Replacements in a minibinder against a GNAT acetyltransferase domain

A tryptophan on one of the target's helices, within reach of several binder helices at once, is the landmark of this site. The target is an acetyltransferase (GNAT) domain-containing protein from Pseudomonadota, and the binder has 77 residues. Every structure and every effect on binding described here comes from computation, with nothing measured.

Target sequence: MFEITEFVQPAELRERLLQERAELAKQTTCTHQFAAYENLAEVGYLSFDDRSDIKTGVLYEVFVLLQFRHRGAGSKLVTFAEDFARSIGCTRVRLTVNAFDLSVGHNWLESWYAKRGYLIAQDGSQEYEKYLQAVEQAARESGAPEAE

Starting binder: MVTKEEAKEILKALGELDKIKDLREAYILLRAWLEENGFNYIAEDFDFTEEELKNEENFDEAMDRVFDLILYLKGVI

Structure prediction before any mutation:
């Protein structure tokens, strides 16, 4: 069973490498940290900044342990971040350079994020962003009648 | 667990392979590079063949695996 759970203190995690990621993360009152689990095993980590004051969730870091790299954990963590952003009133998610580092592999990362709806922001930041669809909007589209 | 130096080495290889437009070809070469450079334990998870990668679902899974590897390596350095 795959679960994603918020934590406050790095010491709540068992895996040393995950604790190190959490300890290095910038902690603010807007910062939310989550750990992913497969059953009892810690799988990965997500750092998210709540900028719901401007309706924006900021995806700061996603990290997956090496032994779990074939489980789709990165995708599940990104999806969770989008769902969490919706739940707190955000209408978009923006990727920091930590989450989308072009020096590593622009084609690899851009292709992956573009498939999920992320596009470069038009504000000169060179950051990528995705506008979120509301649940109400999705339900309306699925029930649309045939129109003439 | 890879060292920071190993993570930087693998990330550098990923950046060179990124120059290849066809990501299916890049994936195959990534596996070969990992095997040739002593990272067989990582390479085992990149086992889709060129023919299997023509299937879109397999290609998507392959890219998820590369994504997860990049996420890990970035966190190590």
């Amino acid at each position: 069973m795959f679960e994603i759970t918020e934590f406050v203190q790095p010491a709540e995690l068992r895996e040393r490498l995950l604790q190190e990621r959490a300890e290095l993360a910038k902690q603010t009152t807007c910062t939310h940290q989550f750990a992913a689990y497969e059953n009892l095993a810690e799988v990965g980590y997500l750092s998210f900044d709540d900028r719901s004051d401007i309706k924006t969730g900021v995806l700061y870091e996603v990290f997956v342990l090496l032994q779990f790299r074939h489980r789709g954990a990165g995708s599940k963590l990104v999806t969770f971040a989008e769902d969490f952003a919706r739940s707190i009133g955000c209408t978009r998610v923006r990727l920091t350079v930590n989450a989308f580092d072009l020096s590593v592999g622009h084609n690899w990362l851009e292709s992956w994020y573009a498939k999920r709806g992320y596009l470069i922001a038009q504000d000169g930041s060179q950051e990528y962003e995705k506008y979120l669809q509301a649940v109400e909007q999705a339900a309306r589209e699925s029930g649309a009648p045939e129109a003439e | 667990m890879v060292t920071k130096e190993e993570a930087k080495e693998i990330l550098k290889a990923l950046g060179e392979l990124d120059k290849i437009k066809d990501l299916r070809e890049a994936y195959i070469l990534l596996r070969a590079w990992l095997e040739e450079n002593g990272f067989n334990y990582i390479a085992e998870d990149f086992d889709f063949t060129e023919e299997e990668l023509k299937n879109e679902e397999n290609f998507d899974e392959a890219m998820d695996r590369v994504f997860d590897l990049i996420l890990y390596l970035k966190g190590v350095i």

Each mutant carries one replacement and is compared with the template, meaning the best design so far. The starting binder is the first template.

1. How would predicted binding shift if the binder took on Lys74→Asp? Result: It would probably weaken sharply. Lys74, on the binder's fifth helix, rests against the target's Asp101 and Val104 and forms a salt bridge with Asp101. Aspartate gives these up and lies against target Ala99. A short, negative side chain probably suits the neighbourhood of another aspartate poorly. The template stays.

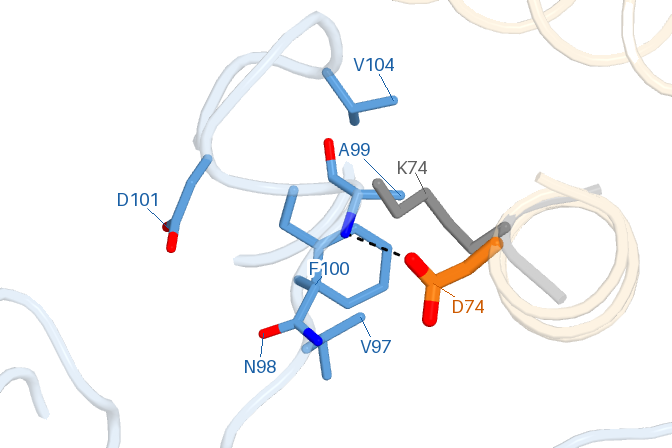
Lys74→Asp near target Ala99, Asp101 and Val104, with the old side chain gray, the new one orange and target residues blue. The close-ups each come from a single predicted structure, whose polar contacts are dashed; the text counts only contacts that most of the models share.

2. Does the Phe67→Ile mutant represent a predicted improvement in binding? Result: No, a large regression. From the fifth helix, Phe67 nestles among the target's Gly74, Val78, Leu109, Trp112 and Tyr113. Isoleucine keeps Leu109 and Trp112 and adds Trp108, but loses the rest. A shorter, branched side chain seems unable to fill the space the ring occupies, so Phe67 remains.

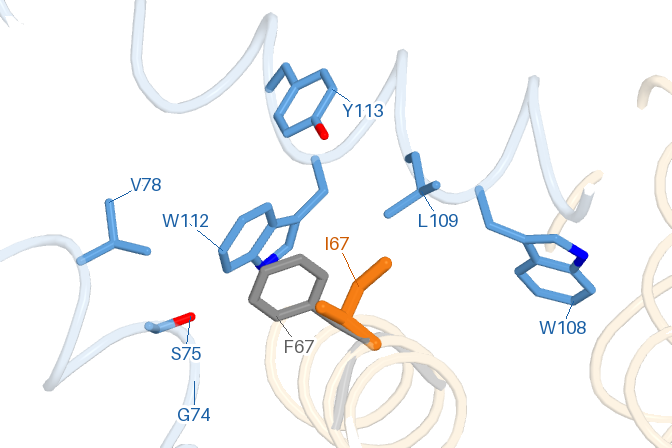
Phe67→Ile among target Val78, Trp108, Leu109, Trp112 and Tyr113.

3. Would Met63→Tyr tighten or loosen the modelled grip on the target? Result: Loosen it. Met63, in the same helix, leans on target Trp108. Tyrosine keeps that contact, hydrogen-bonds to the Trp108 backbone and reaches target Ser111 and Trp112. However, binder Leu23 slips off Trp108, so the rigid ring may gain its contacts at a neighbour's expense. The template keeps methionine.

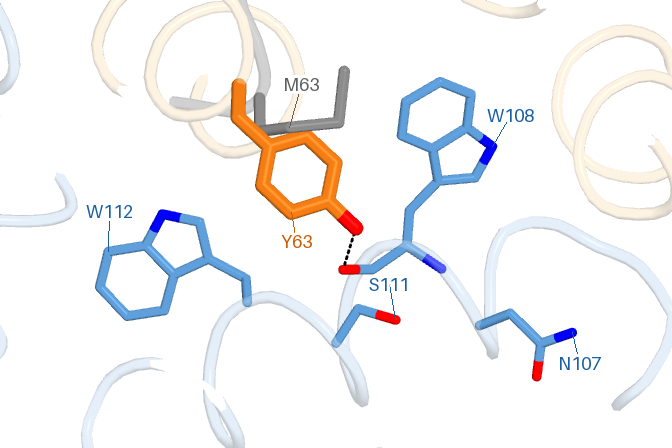
Met63→Tyr beside target Trp108, Ser111 and Trp112.

4. Is predicted binding gained or reduced with Leu69→Met? Result: Reduced. Leu69, also in the fifth helix, only grazes the target's Leu66 and Arg69, and methionine makes no lasting contact. The cost may be indirect, since binder Asp68 leaves target Val64 and binder Lys74 loses its salt bridge to target Asp101. The replacement is dropped.

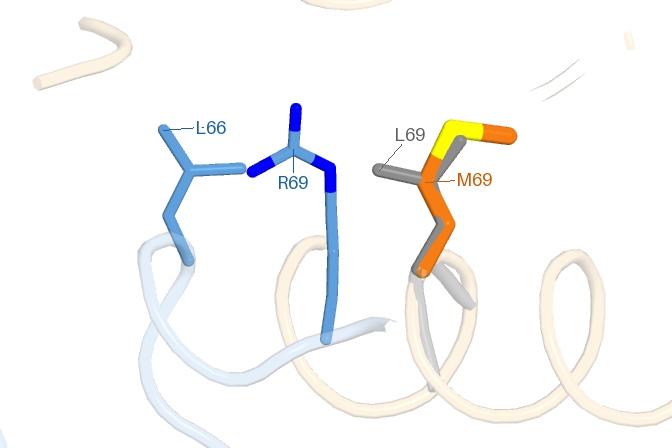
Leu69→Met near target Leu66 and Arg69.

5. How would Lys74→Met be expected to shift binding? Result: It would likely weaken a great deal. Methionine has nearly the length of lysine but no charge. The salt bridge to target Asp101 disappears, leaving a faint touch on target Val104. Together with the aspartate mutant, this suggests that the positive charge matters and that length cannot stand in for it. Lys74 stays.

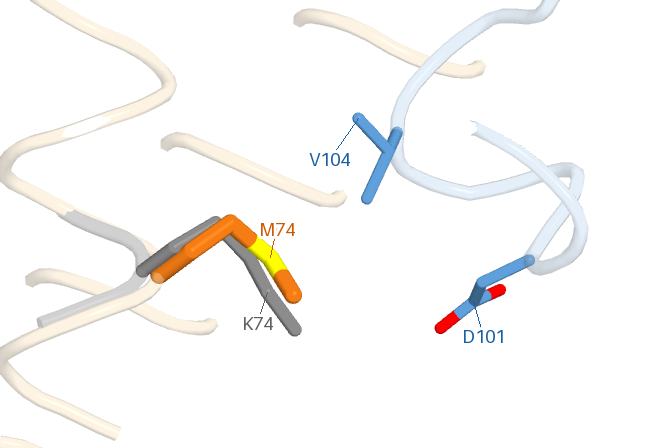
Lys74→Met beside target Asp101 and Val104.

6. Is the Lys74→Arg mutant a computed improvement? Result: No; binding is about as before. Arginine only brushes the target's Asn98, Ala99, Phe100, Asp101 and Leu109, without the steady salt bridge that lysine makes. A long, positive side chain near this acidic loop may be enough even without fixed pairing. The template is unchanged.

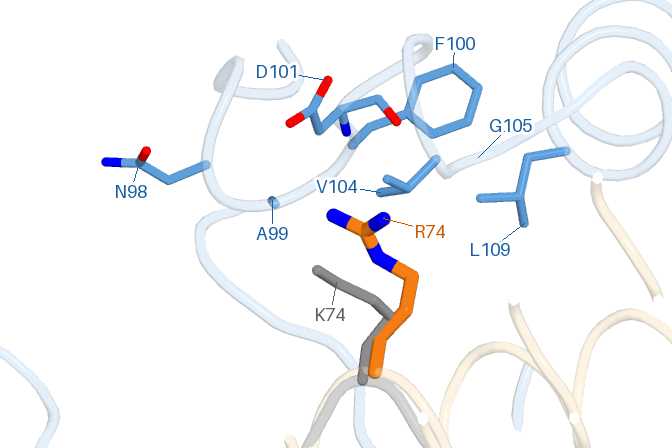
Lys74→Arg along target Asn98, Ala99, Phe100, Asp101 and Leu109.

7. Would Glu56→Gln tighten or loosen the predicted grip? Result: Loosen it. Glu56, at the start of the fifth helix, forms a salt bridge with target Lys115. Glutamine is similar in shape but neutral, and finds no stable partner on the target. The missing negative charge is a plausible cause, and glutamate is retained.

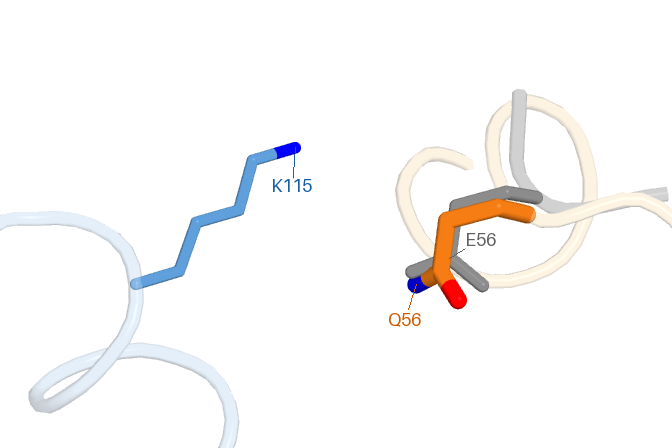
Glu56→Gln near target Lys115.

8. Is modelled binding gained or reduced with Leu23→Lys? Result: Neither; it is essentially unchanged. Leu23, on the binder's second helix, lies against target Trp108. Lysine does too, presumably through the hydrocarbon part of its chain. The salt bridge from binder Glu56 to target Lys115 is lost without evident cost, a warning against reading too much into one contact. Leu23 stays.

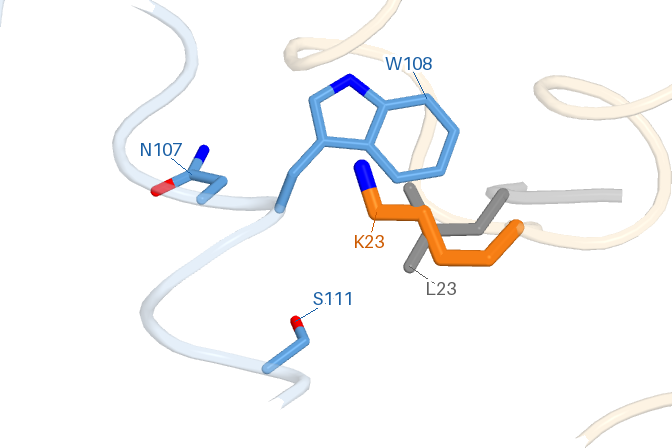
Leu23→Lys beside target Asn107, Trp108 and Ser111.

9. What shift in binding is predicted if the binder takes on Asp68→Asn? Result: It would probably weaken severely. Asp68, in the fifth helix, sits against the target's Val64 and Arg69 and hydrogen-bonds to the backbone of Ala73 and Gly74. Asparagine keeps only Arg69, now bonding to its backbone. Target Ala73 and Gly74 begin a helix, where free backbone NH groups welcome a carboxylate, and a neutral amide is probably a poor substitute. Asp68 is kept.

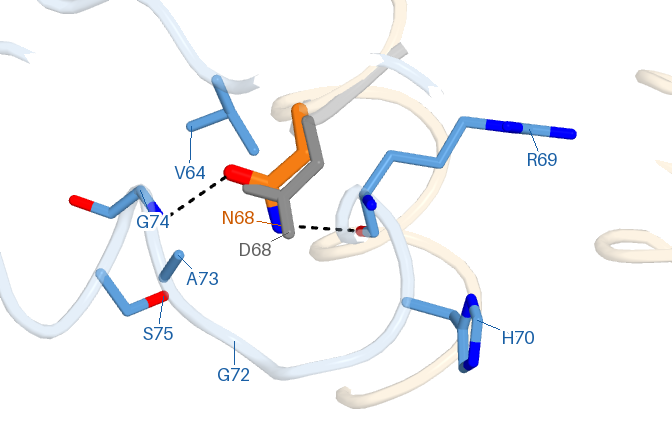
Asp68→Asn among target Val64, Arg69, Ala73 and Gly74.

10. Does Leu23→Phe represent an improvement in predicted binding? Result: No, a regression. Phenylalanine touches target Trp108 as leucine does, but binder Met63 moves from that residue to target Trp112. Since flexible lysine is tolerated at this position, the broad ring may be crowding the side chains gathered around Trp108. The template stands.

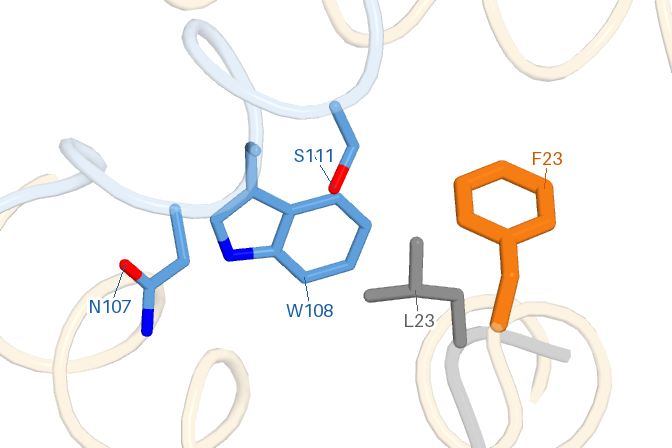
Leu23→Phe next to target Asn107, Trp108 and Ser111.

11. Is Lys74→His expected to tighten or loosen the grip? Result: Loosen it, by a wide margin. Histidine merely skims target Asn98 and Asp101 and forms no salt bridge, while binder Phe67 loses target Val78 and Tyr113. Being shorter and mostly uncharged at neutral pH, histidine seems to lack what lysine and arginine share. It is not adopted.

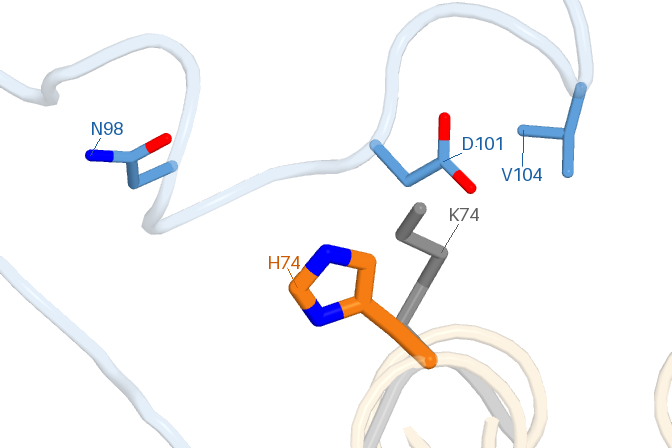
Lys74→His near target Asn98, Asp101 and Val104.

12. Is computed binding gained or reduced with Val66→Ile? Result: Reduced. Both side chains rest on target Trp108 from the fifth helix. With the extra carbon, binder Glu56 and Asp60 each lose a contact with target Lys115. Similar losses are harmless with Leu23→Lys, so the contacts do not fully explain this outcome. Valine remains.

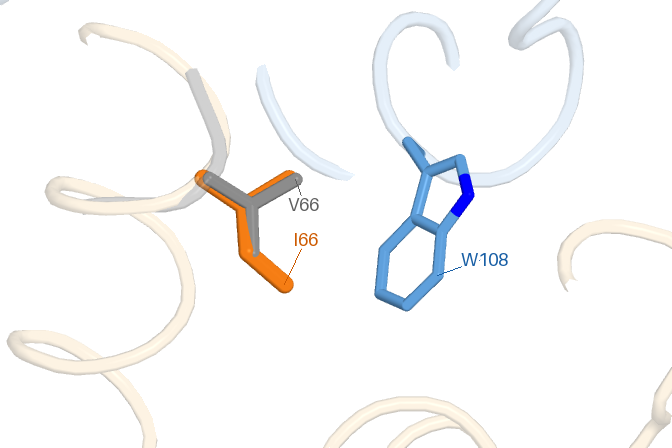
Val66→Ile against target Trp108.

13. How would modelled binding shift with Phe67→Leu? Result: It would likely weaken. Leucine holds on to target Trp112 but lets go of the target's Gly74, Val78, Leu109 and Tyr113. The penalty is milder than for isoleucine, yet both mutants suggest that this pocket needs the size and flat face of a ring as well as hydrophobicity. The template keeps Phe67.

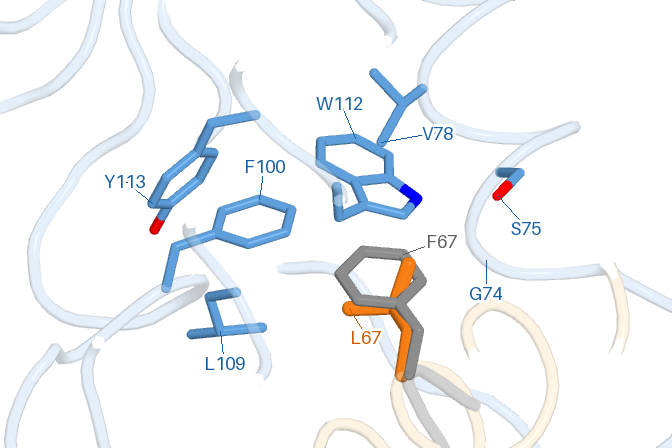
Phe67→Leu among target Gly74, Val78, Leu109, Trp112 and Tyr113.

14. Is the Asp64→Glu mutant a predicted improvement? Result: No, a step back. Asp64, in the fifth helix, hydrogen-bonds to target Trp112 and forms a salt bridge with target Arg116. Glutamate keeps Trp112 but trades Arg116 for a hydrogen bond to target Ser75. Binder Asp68 also loses its bond to the target's Ala73 backbone. The charge is the same, so the added length is the likely problem. Aspartate stays.

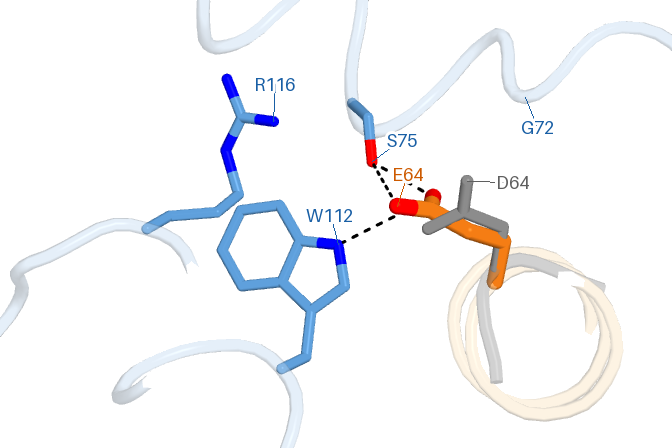
Asp64→Glu near target Ser75, Trp112 and Arg116.

15. Would Glu56→Arg tighten or loosen the computed grip? Result: Loosen it considerably. The salt bridge to target Lys115 is gone, and arginine settles on nothing else. Reversing the charge costs more than removing it with glutamine, as one would expect if the two positive groups repel. The template is left as it is.

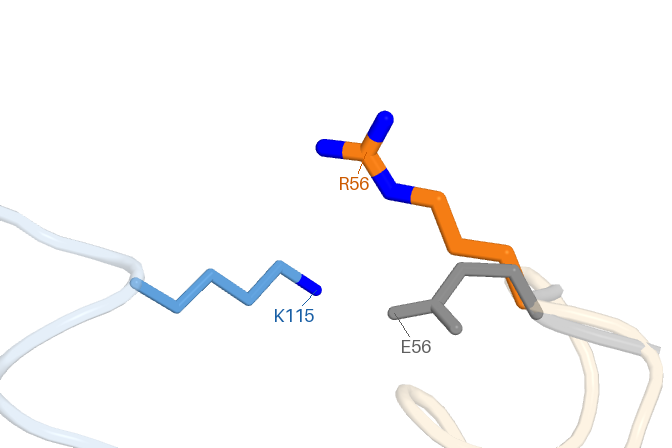
Glu56→Arg near target Lys115.

16. Is predicted binding gained or reduced with Asp18→Gly? Result: Gained. Asp18, on the binder's first helix, lies along the target's Gly105, His106, Asn107 and Trp108, hydrogen-bonding to the backbone of the last three. Glycine makes only a hydrogen bond from its own backbone to Asn107. The contacts alone do not explain the gain, though glycine may relieve backbone strain or avoid the cost of burying a charge. This mutant becomes the template.

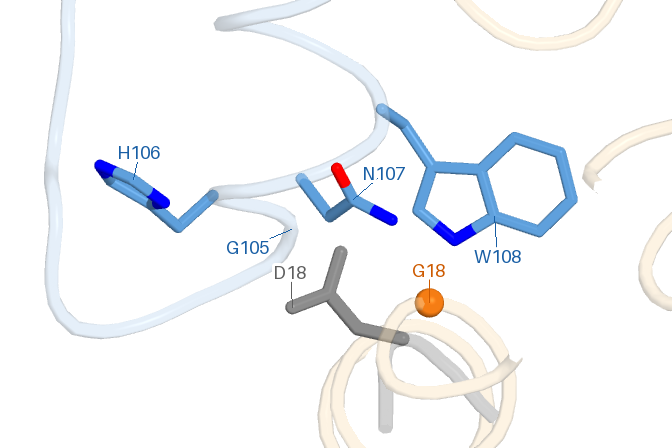
Asp18→Gly beside target Gly105, His106, Asn107 and Trp108.

17. How would predicted binding shift if the Gly18 template took on Lys74→Arg? Result: It would probably not shift. In this template, Lys74 has only glancing contact with the target's Asn98, Ala99 and Asp101. Arginine settles against Asp101 and forms a salt bridge, to no clear advantage. Again a long, positive side chain seems to matter more than the exact pairing. Lysine is retained.

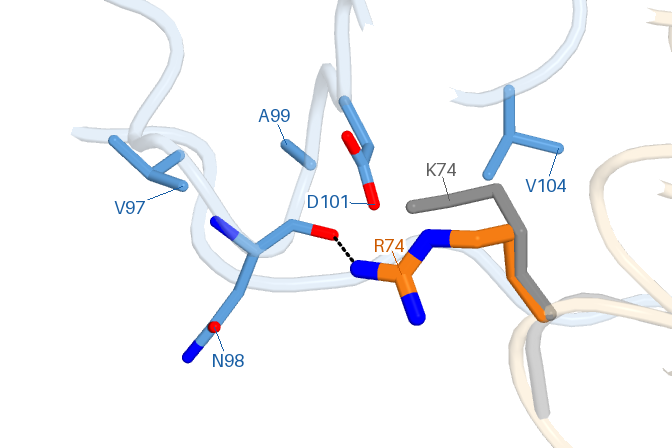
Lys74→Arg near target Asn98, Ala99, Asp101 and Val104.

18. Does the Leu71→Met mutant represent an improvement in modelled binding? Result: Yes, an improvement. Leu71, in the fifth helix, touches Val62 on a target strand. Methionine keeps that contact and also reaches Leu109 on a target helix. Its longer, unbranched chain probably fills the hydrophobic space between them better. The design with Gly18 and Met71 becomes the template.

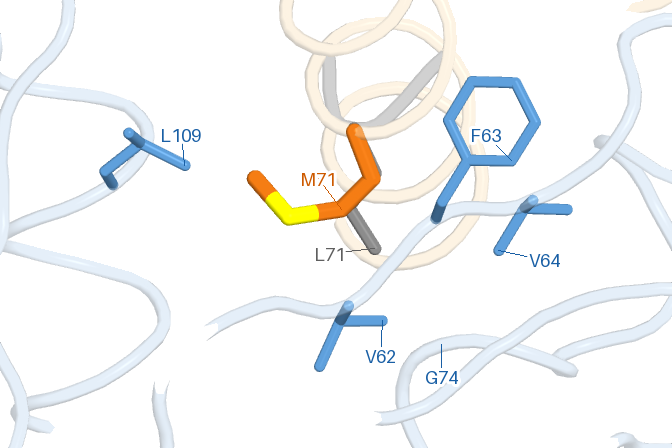
Leu71→Met with target Val62, Phe63, Val64 and Leu109.

19. Would Ile42→Leu tighten or loosen the predicted grip? Result: Neither, likely. Ile42, on the binder's third helix, rests on target Leu66, whereas leucine rests on Arg69 in the same target loop. One nonpolar contact appears to be exchanged for another of similar worth. The template keeps isoleucine.

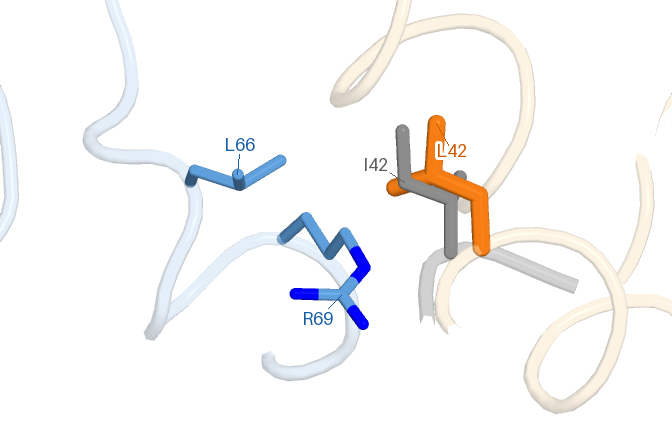
Ile42→Leu beside target Leu66 and Arg69.

The best design overall carries Asp18→Gly/Leu71→Met. Its predicted binding is far better than that of the starting binder, and its interface is modelled with confidence.

Final binder: MVTKEEAKEILKALGELGKIKDLREAYILLRAWLEENGFNYIAEDFDFTEEELKNEENFDEAMDRVFDLIMYLKGVI

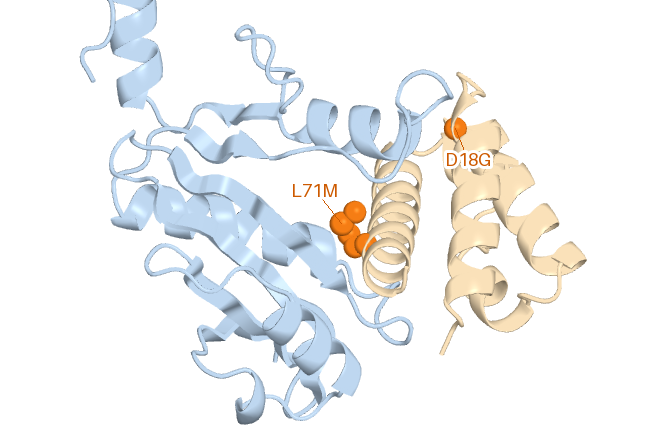
The whole final complex, with the target pale blue, the binder pale orange and the side chains that differ from the start as orange spheres.

The predictions favor a binder whose fifth helix carries most of the interface. They prefer an aromatic ring at binder position 67, in the pocket lined by the target's Val78, Leu109, Trp112 and Tyr113, and methionine at 71 to span target Val62 and Leu109. Around target Trp108, they favor leucine or lysine at binder position 23, methionine at 63 and valine at 66, with glycine at 18 beside target Asn107.

Among the polar contacts, the predictions favor binder Asp68 at the start of the target helix bearing Ala73 and Gly74, binder Asp64 facing target Trp112 and Arg116, and binder Glu56 facing target Lys115. Binder position 74 does best with lysine or arginine near target Asp101. At the edge, position 42 accepts isoleucine or leucine, and leucine is preferred to methionine at 69.

The changes predicted to hurt are removing the charge at binder position 56, 68 or 74, reversing it at 56 or 74, lengthening Asp64, exchanging Phe67 for a smaller aliphatic residue, and adding bulk at 23, 63 or 66 around target Trp108.